The target is a BrnT family toxin from the bacterial candidate phyla, possibly a single domain of the protein, and the binder is a helical minibinder of 82 residues.

Target sequence: MNIEELIWTPENEEHIAEHQVTPAEIEELFFEEGPYFRRGPGENLYHIYGCSGAGRFLFVVMIHLGRGKGYVVTARDMDKQERRLYGKRAKRSSRKEG

Starting binder sequence: QDDDPDAYEAFLLDLLAEFEYLFNQMREHYKKYGDAEIKIIFSVLLEEFDDLYEEFKKHGVPKELVKEFKKMFRDFAELILQ

Co-folded model of the target and the binder:
Amino acid sequence: MNIEELIWTPENEEHIAEHQVTPAEIEELFFEEGPYFRRGPGENLYHIYGCSGAGRFLFVVMIHLGRGKGYVVTARDMDKQERRLYGKRAKRSSRKEG
Amino acid sequence: QDDDPDAYEAFLLDLLAEFEYLFNQMREHYKKYGDAEIKIIFSVLLEEFDDLYEEFKKHGVPKELVKEFKKMFRDFAELILQ
Repeated sequence: MNIEELIWTPENEEHIAEHQVTPAEIEELFFEEGPYFRRGPGENLYHIYGCSGAGRFLFVVMIHLGRGKGYVVTARDMDKQERRLYGKRAKRSSRKEG
Repeated sequence: QDDDPDAYEAFLLDLLAEFEYLFNQMREHYKKYGDAEIKIIFSVLLEEFDDLYEEFKKHGVPKELVKEFKKMFRDFAELILQ
């Protein structure tokens, strides 16, 4: 999956604000930190795991609109199990110094 | 990882709840501002709703939740296509 741009509308901005998440945090996750994608139930629905620039662990649901464009459906803090699994992935990557 | 079907079913149920929340917010926006910008995004969402509905059926999601999902899908389609 290659996402080049995230599309924001008042709806999805307000939706993630209910979880105290900002578009800037999601932009950092996608384009600076590096997302971990899992396919959702449909062909264009994705579950994304990653960190904001400040190290906040986020779970994101996104719809791929085509041509590298994504529309965020919701975003929230990871639950404890999600953080543990994601943390193990991050530690494995940082141990690889070469 | 993504190998656990029980965890996948839990994700589907959680996803339905989040989708219902977003759907309600977008209905209010559409009622206030009209349909030009929303209609384009929702056309893609309608295609994904159909796939999501079929996925729920395949994984044995409770019939009451499937009924809610079908109603939400129908209401959404009526709003966009009128």

The site on the target spans a helical stretch from Pro10 to Glu18, strands carrying residues such as Leu45, His47, Ile63 and Tyr71, and loops that include Pro41 to Asn44. All structures and binding effects here are computed, not measured. Every mutation is in the binder, and each mutant is built on and compared with the baseline, the best design so far. The first baseline is the starting binder, which cannot be placed on the target with confidence.

Are E18K and L52M together a good idea or a bad idea for binding?

Prediction: A bad idea; computed affinity drops. The pair reverses a charge in the binder's first helix and puts a more flexible hydrophobic side chain in its second. Neither design docks reliably, so contacts cannot explain the drop. The baseline stays.

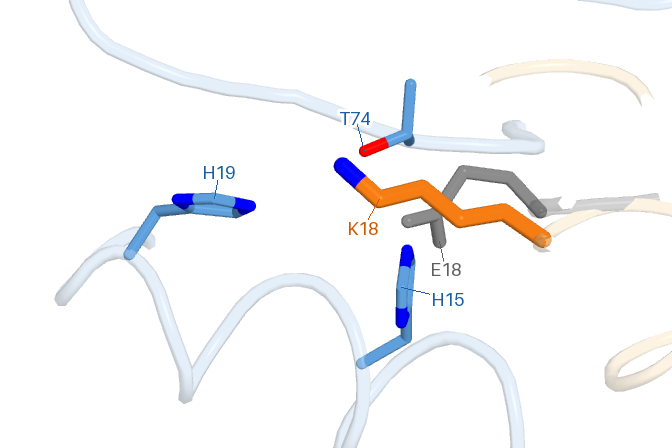
E18K near target His15, His19 and Thr74, with the old binder laid onto the new pose; the old side chain is gray, the new one orange and target residues blue. Dashes in these pictures mark polar contacts in a single prediction; the discussion ignores those that don't recur across predictions.

If F19L, M26R and I38Y were made, would binding suffer?

Prediction: Yes, it is expected to suffer. The first helix loses an aromatic ring and gains a positive charge, while the second gains a ring. The placement remains uncertain, no single mutation can be blamed, and none is kept.

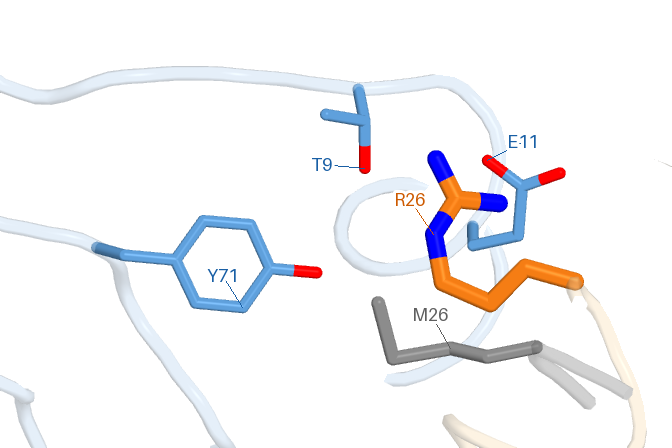
M26R with target Thr9, Glu11 and Tyr71.

Could F73Y and I80L cost the binder some of its grip?

Prediction: No, the modelled grip tightens. Both lie in the binder's third helix, and neither new residue keeps a steady contact with the target. They may act through the binder's own fold, though the contacts do not show how. Both enter the baseline.

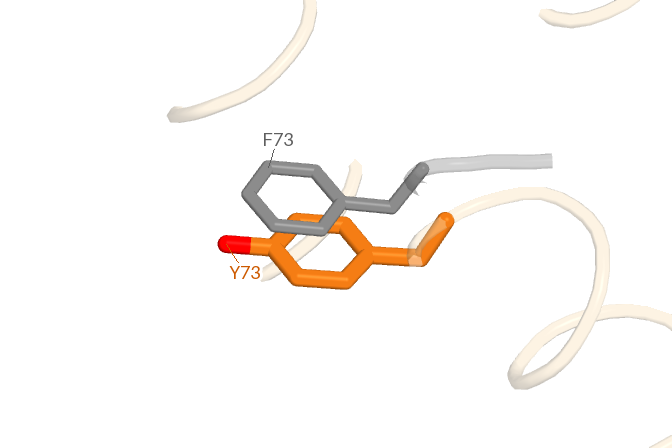
F73Y, with no target residue close enough to draw.

Is the E18S mutant an upgrade or a downgrade?

Prediction: An upgrade. In the baseline, the binder's first-helix Glu18 hydrogen-bonds to target His15, His19 and Thr74. Serine keeps the bond to His15 and still rests against His15 and Thr74, but gives up the other bonds. The binder's Tyr21 also loses its hydrogen bond to the target's Glu18. A small, neutral side chain may sit more comfortably against this acidic helix, even at the price of hydrogen bonds. E18S is carried forward.

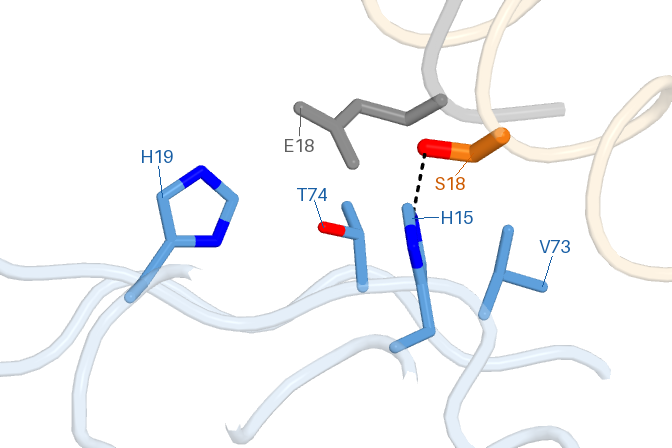
E18S with target His15, His19, Val73 and Thr74.

Suppose Q25A and L45R are introduced. What happens to binding?

Prediction: Modelled binding decreases sharply. The binder's Gln25 lies against target Glu11, and its Leu45 against target Ile63; the mutant has no dependable placement. Burying arginine's charge on a hydrophobic strand is a plausible cause, but shortening Gln25 could contribute too. Both are discarded.

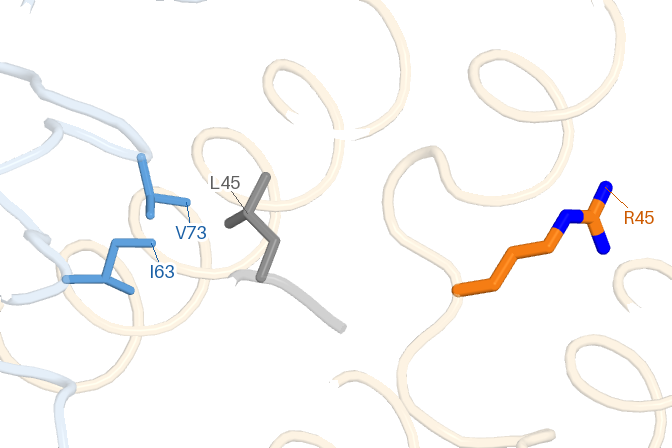
L45R with target Ile63 and Val73, the mutant laid onto the earlier design's pose.

Is the Q25Y mutant the better binder?

Prediction: No, it is predicted to be far worse. This first-helix mutation alone replaces the glutamine touching target Glu11, and the binder no longer docks reliably. A rigid ring may be too bulky so close to the target's helix. Gln25 stays.

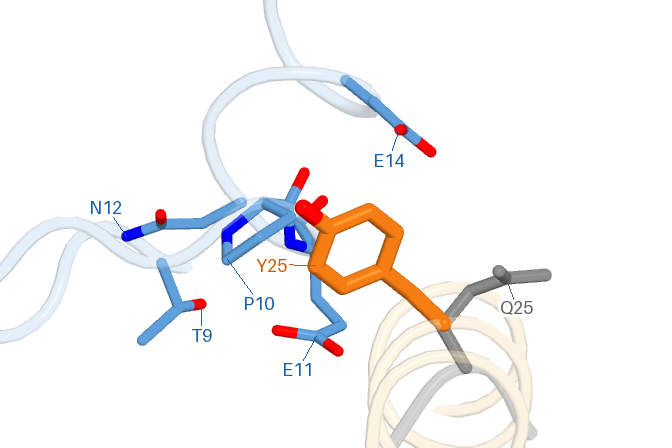
Q25Y with target Thr9, Pro10, Glu11, Asn12 and Glu14, the mutant laid onto the earlier design's pose.

D3Y, E48P and L52F: a good or a bad idea for binding?

Prediction: A very bad idea, with a large computed loss. The binder's Asp3 sits in a loop without steady target contact. Its Glu48 hydrogen-bonds to target Asn44 and the backbone of Glu43 and Asn44, and touches Ile63, while its Leu52 meets target Pro41. The mutant cannot be placed with confidence. Proline cannot replace those bonds and may kink the second helix, although its effect is not isolated. The baseline is unchanged.

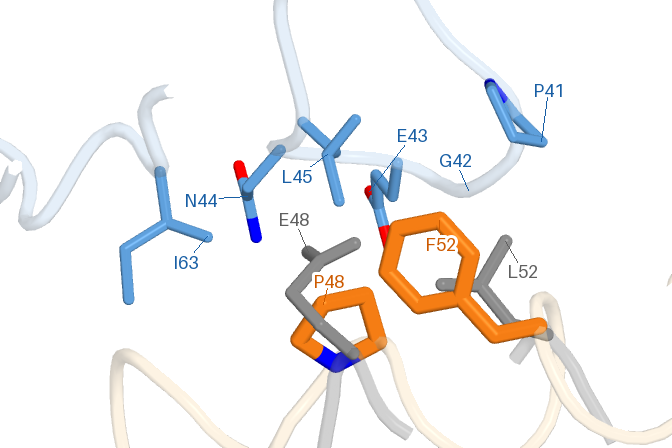
E48P and L52F with target Pro41 through Leu45 and Ile63, the mutant laid onto the earlier design's pose.

Would binding suffer if F11Y, M26A and H29R were made?

Prediction: No, it is expected to improve greatly. All three are in the binder's first helix. Phe11 lies against target His47, Phe59 and Val61; tyrosine trades Val61 for Pro41 and adds a hydrogen bond to His47. Shrinking Met26 to alanine gives up target Tyr71 but keeps Glu11. Where His29 hydrogen-bonds to target Glu11, arginine forms a salt bridge and also reaches Pro10. The binder's Phe42 now touches that glutamate too. The new polar pairings are likely contributors, but the gain belongs to the set, and all three join the baseline.

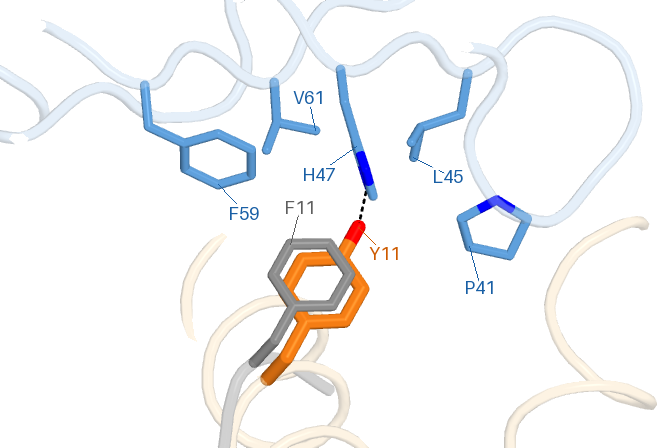
F11Y with target Pro41, Leu45, His47, Phe59 and Val61.

Could F69Y and R74K weaken the binder's hold?

Prediction: Yes, the modelled hold weakens greatly. Neither third-helix position has steady target contact before or after. Yet the binder shifts: its Ala26 and Phe42 leave target Glu11, and its Leu45 leaves target Tyr71. These conservative swaps may disturb how the helices fit together. Neither is kept.

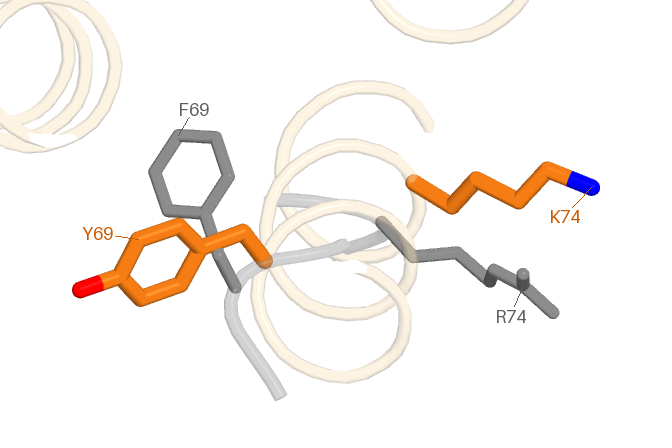
F69Y and R74K, the old binder laid onto the new pose, with no target residue close enough to draw.

Is the mutant with L22M and D51H an upgrade or a downgrade?

Prediction: Neither; a sideways move. In the binder's first helix, Met22 keeps leucine's contacts with target Glu11, Asn12 and Val73 and adds Tyr71. In the second, His51 settles against target Glu43, which Asp51 only grazes. The binder's Glu48 gains target Glu43 and its Leu52 gains Gly42, while its Gln25 loses Glu11. The extra contacts bring no clear predicted benefit, so the baseline stays.

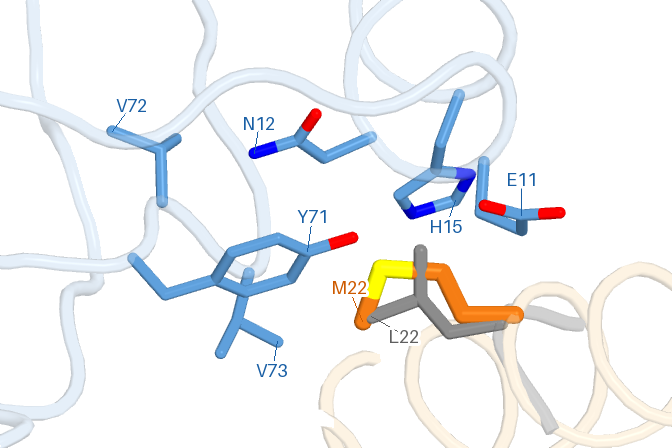
L22M with target Glu11, Asn12, His15, Tyr71, Val72 and Val73.

What happens to binding if D50Q and F69Y are introduced?

Prediction: Computed binding falls steeply. These positions, in the binder's second and third helices, make no lasting target contact in either form, but its Phe42 loses target Glu11. F69Y has now appeared in two much weaker mutants, so its hydroxyl may be unwelcome within the binder, though it is not tested alone. Both mutations are dropped.

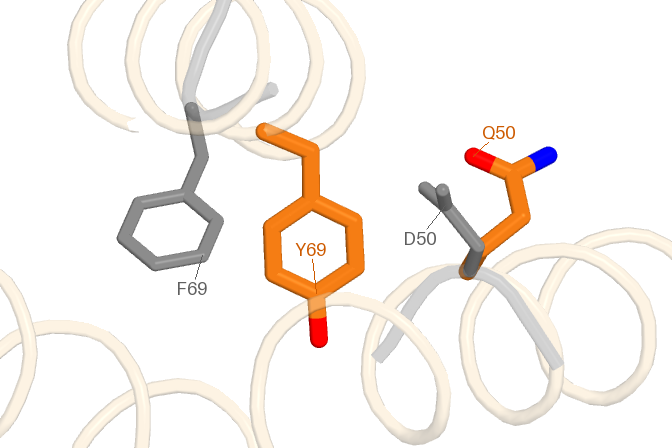
D50Q and F69Y, with no target residue close enough to draw.

Does L15W make the better binder?

Prediction: No, a far worse one in the model. The binder's first-helix Leu15 makes a hydrophobic contact with the target's Leu45. With tryptophan, no reliable binding position emerges, suggesting that this spot lacks room for a double ring. Leu15 stays.

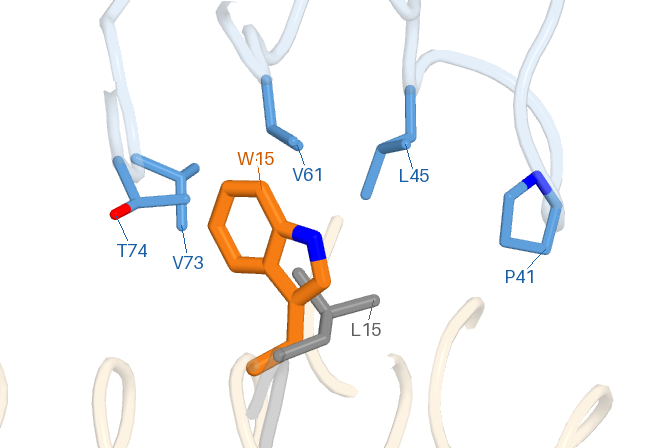
L15W with target Pro41, Leu45, Val61, Val73 and Thr74, the mutant laid onto the earlier design's pose.

Is combining A7E, N24S and D51A a good idea or a bad one?

Prediction: A bad one; computed affinity drops heavily. The binder's first-helix positions 7 and 24 have no steady target contact either way. Asp51 only brushes target Glu43, whereas Ala51 meets target Pro41, with the binder in a different pose. The contacts do not reveal which mutation drives the move. None is retained.

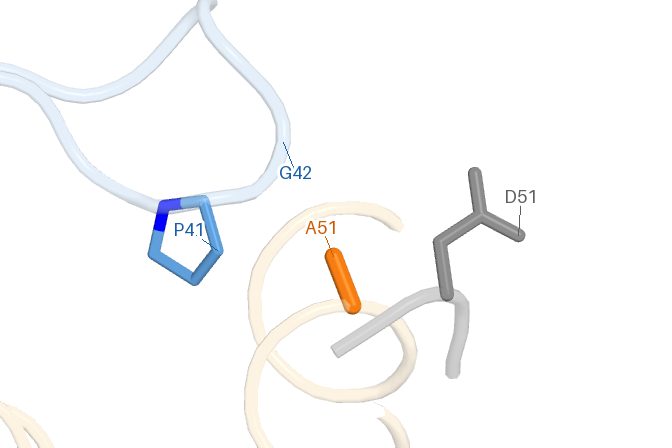
D51A with target Pro41 and Gly42, the old binder laid onto the new pose.

If R29Q were made, would binding suffer?

Prediction: Yes, it is expected to suffer badly. The binder's Arg29 rests on target Pro10 and forms a salt bridge with Glu11. Glutamine, shorter and neutral, hardly reaches Glu11 and loses Pro10. This single mutation suggests that arginine's charge and reach matter here. Arg29 stays.

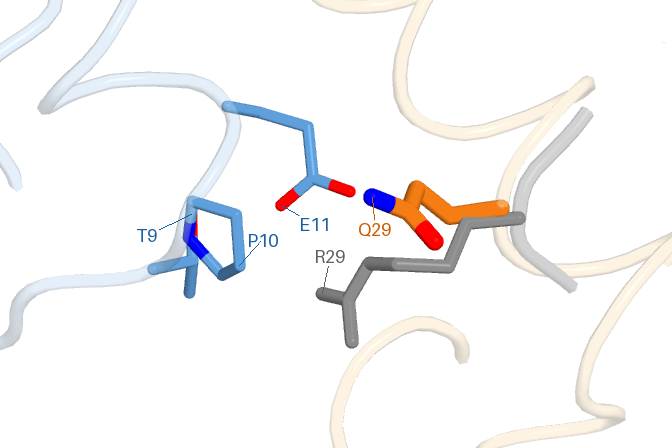
R29Q with target Thr9, Pro10 and Glu11.

Could L45M cost the binder some grip?

Prediction: Yes, the modelled grip loosens. The binder's second-helix Leu45 now lies against target Tyr71; methionine meets Ile63 instead, and the binder's Phe42 loses target Glu11. Both side chains are hydrophobic, so leucine's branched shape may be what suits this spot. The mutation is discarded.

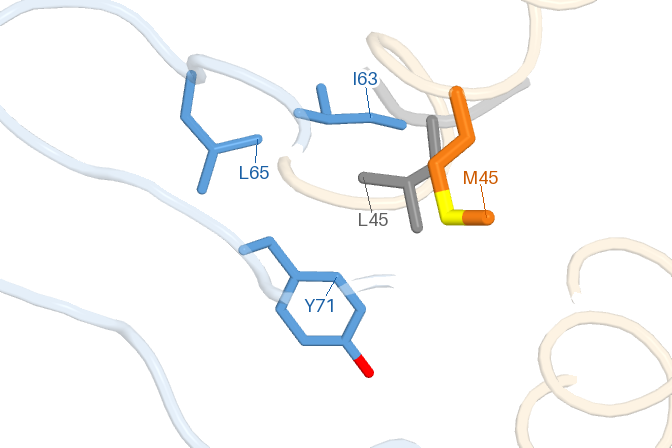
L45M with target Ile63, Leu65 and Tyr71.

Do E37L, L52Q and E55Y amount to an upgrade or a downgrade?

Prediction: A large downgrade. All lie in the binder's second helix, where Glu37 has no steady target contact and Leu52 and Glu55 both touch target Pro41. The mutant's placement is uncertain. A polar glutamine may cover the proline ring less well than leucine, but the three effects cannot be separated. The baseline holds.

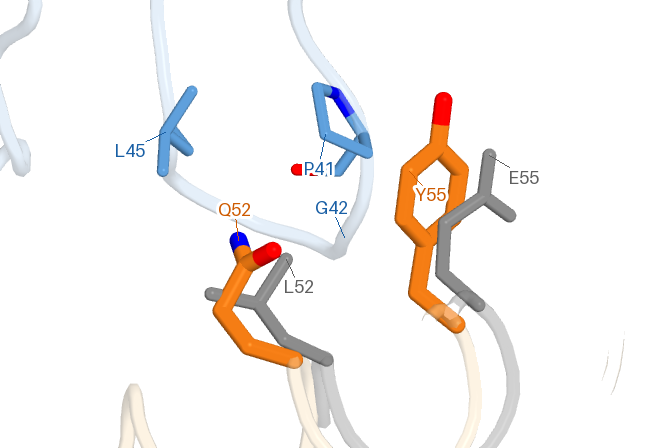
L52Q and E55Y with target Pro41, Gly42 and Leu45, the mutant laid onto the earlier design's pose.

Suppose Y11L is introduced. What happens to binding?

Prediction: Modelled binding decreases greatly. The binder's Tyr11 touches target Pro41, His47 and Phe59 and hydrogen-bonds to His47. Leucine keeps only a nonpolar contact with His47, the binder shifts, and its Leu52 leaves target Pro41. The pocket appears to favor an aromatic ring with a hydroxyl, although this mutation removes both at once. Tyr11 stays.

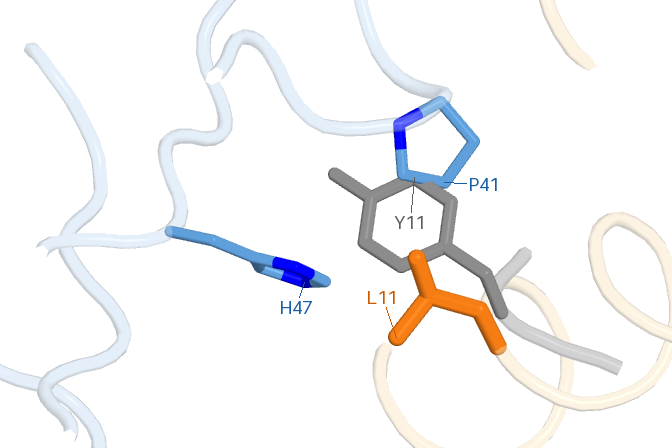
Y11L with target Pro41 and His47, the old binder laid onto the new pose.

Is the mutant with F19Y, E48A and L52S the better binder?

Prediction: No, it is predicted to be much worse. The binder's Phe19 sits against target Leu45 and Val73, whereas tyrosine only skims Leu45 and Ile63. Glu48 touches target Asn44 and Ile63, but alanine scarcely reaches Ile63, and Ser52 loses leucine's contact with target Pro41. The binder shifts, and its Phe42 leaves target Glu11. Poorer packing across both helices probably contributes, with no single mutation isolated. None is kept.

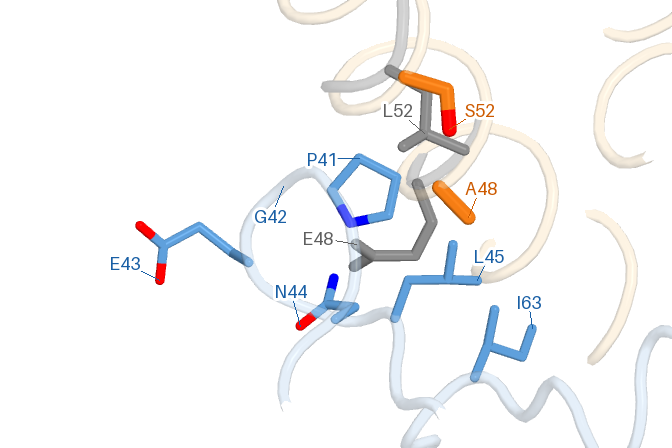
E48A and L52S with target Pro41 through Leu45 and Ile63.

The best design overall carries F11Y, E18S, M26A, H29R, F73Y and I80L. It is predicted to bind far better than the start, with a confidently modelled interface.

Final binder sequence: QDDDPDAYEAYLLDLLASFEYLFNQARERYKKYGDAEIKIIFSVLLEEFDDLYEEFKKHGVPKELVKEFKKMYRDFAELLLQ

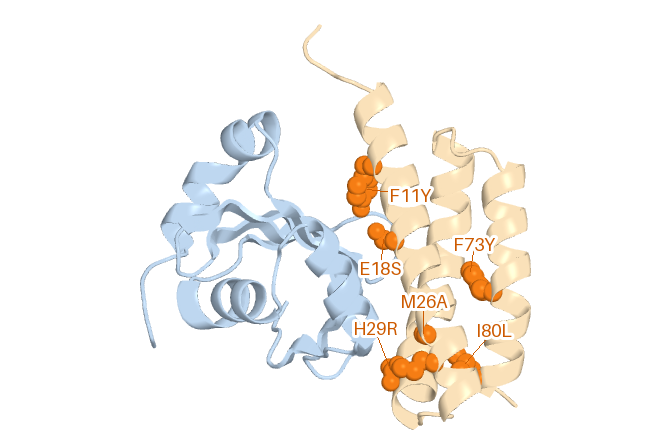
The whole final complex, with the target pale blue, the binder pale orange and side chains that differ from the start as orange spheres.

Against this target, the predictions favor a binder whose first helix has polar anchors at both ends: Tyr11 bonding to target His47, and Arg29 pairing with target Glu11. Between them, they favor a small Ser18 beside target His15, and hydrophobic Leu15, Phe19 and Leu22 covering target Leu45 and Val73. The binder's Tyr21 also touches target His15, while its Gln25, Ala26 and Phe42 gather around target Glu11.

In the binder's second helix, the favored design places hydrophobic Ile41, Val44 and Leu45 over target Ile7, Leu65 and Tyr71, with Glu48 against target Asn44 and Ile63, and Leu52 and Glu55 at target Pro41. Positions 21, 41, 42 and 44 are never mutated, so their preferences remain untested.

The predictions argue against bulky rings at binder positions 15 and 25, leucine at 11, glutamine at 29 and methionine at 45. Combined mutants add weaker warnings against arginine at 45, proline at 48, polar residues at 52 and tyrosine at 69. Positions away from the interface also need care, since mutations there both raise and lower predicted binding.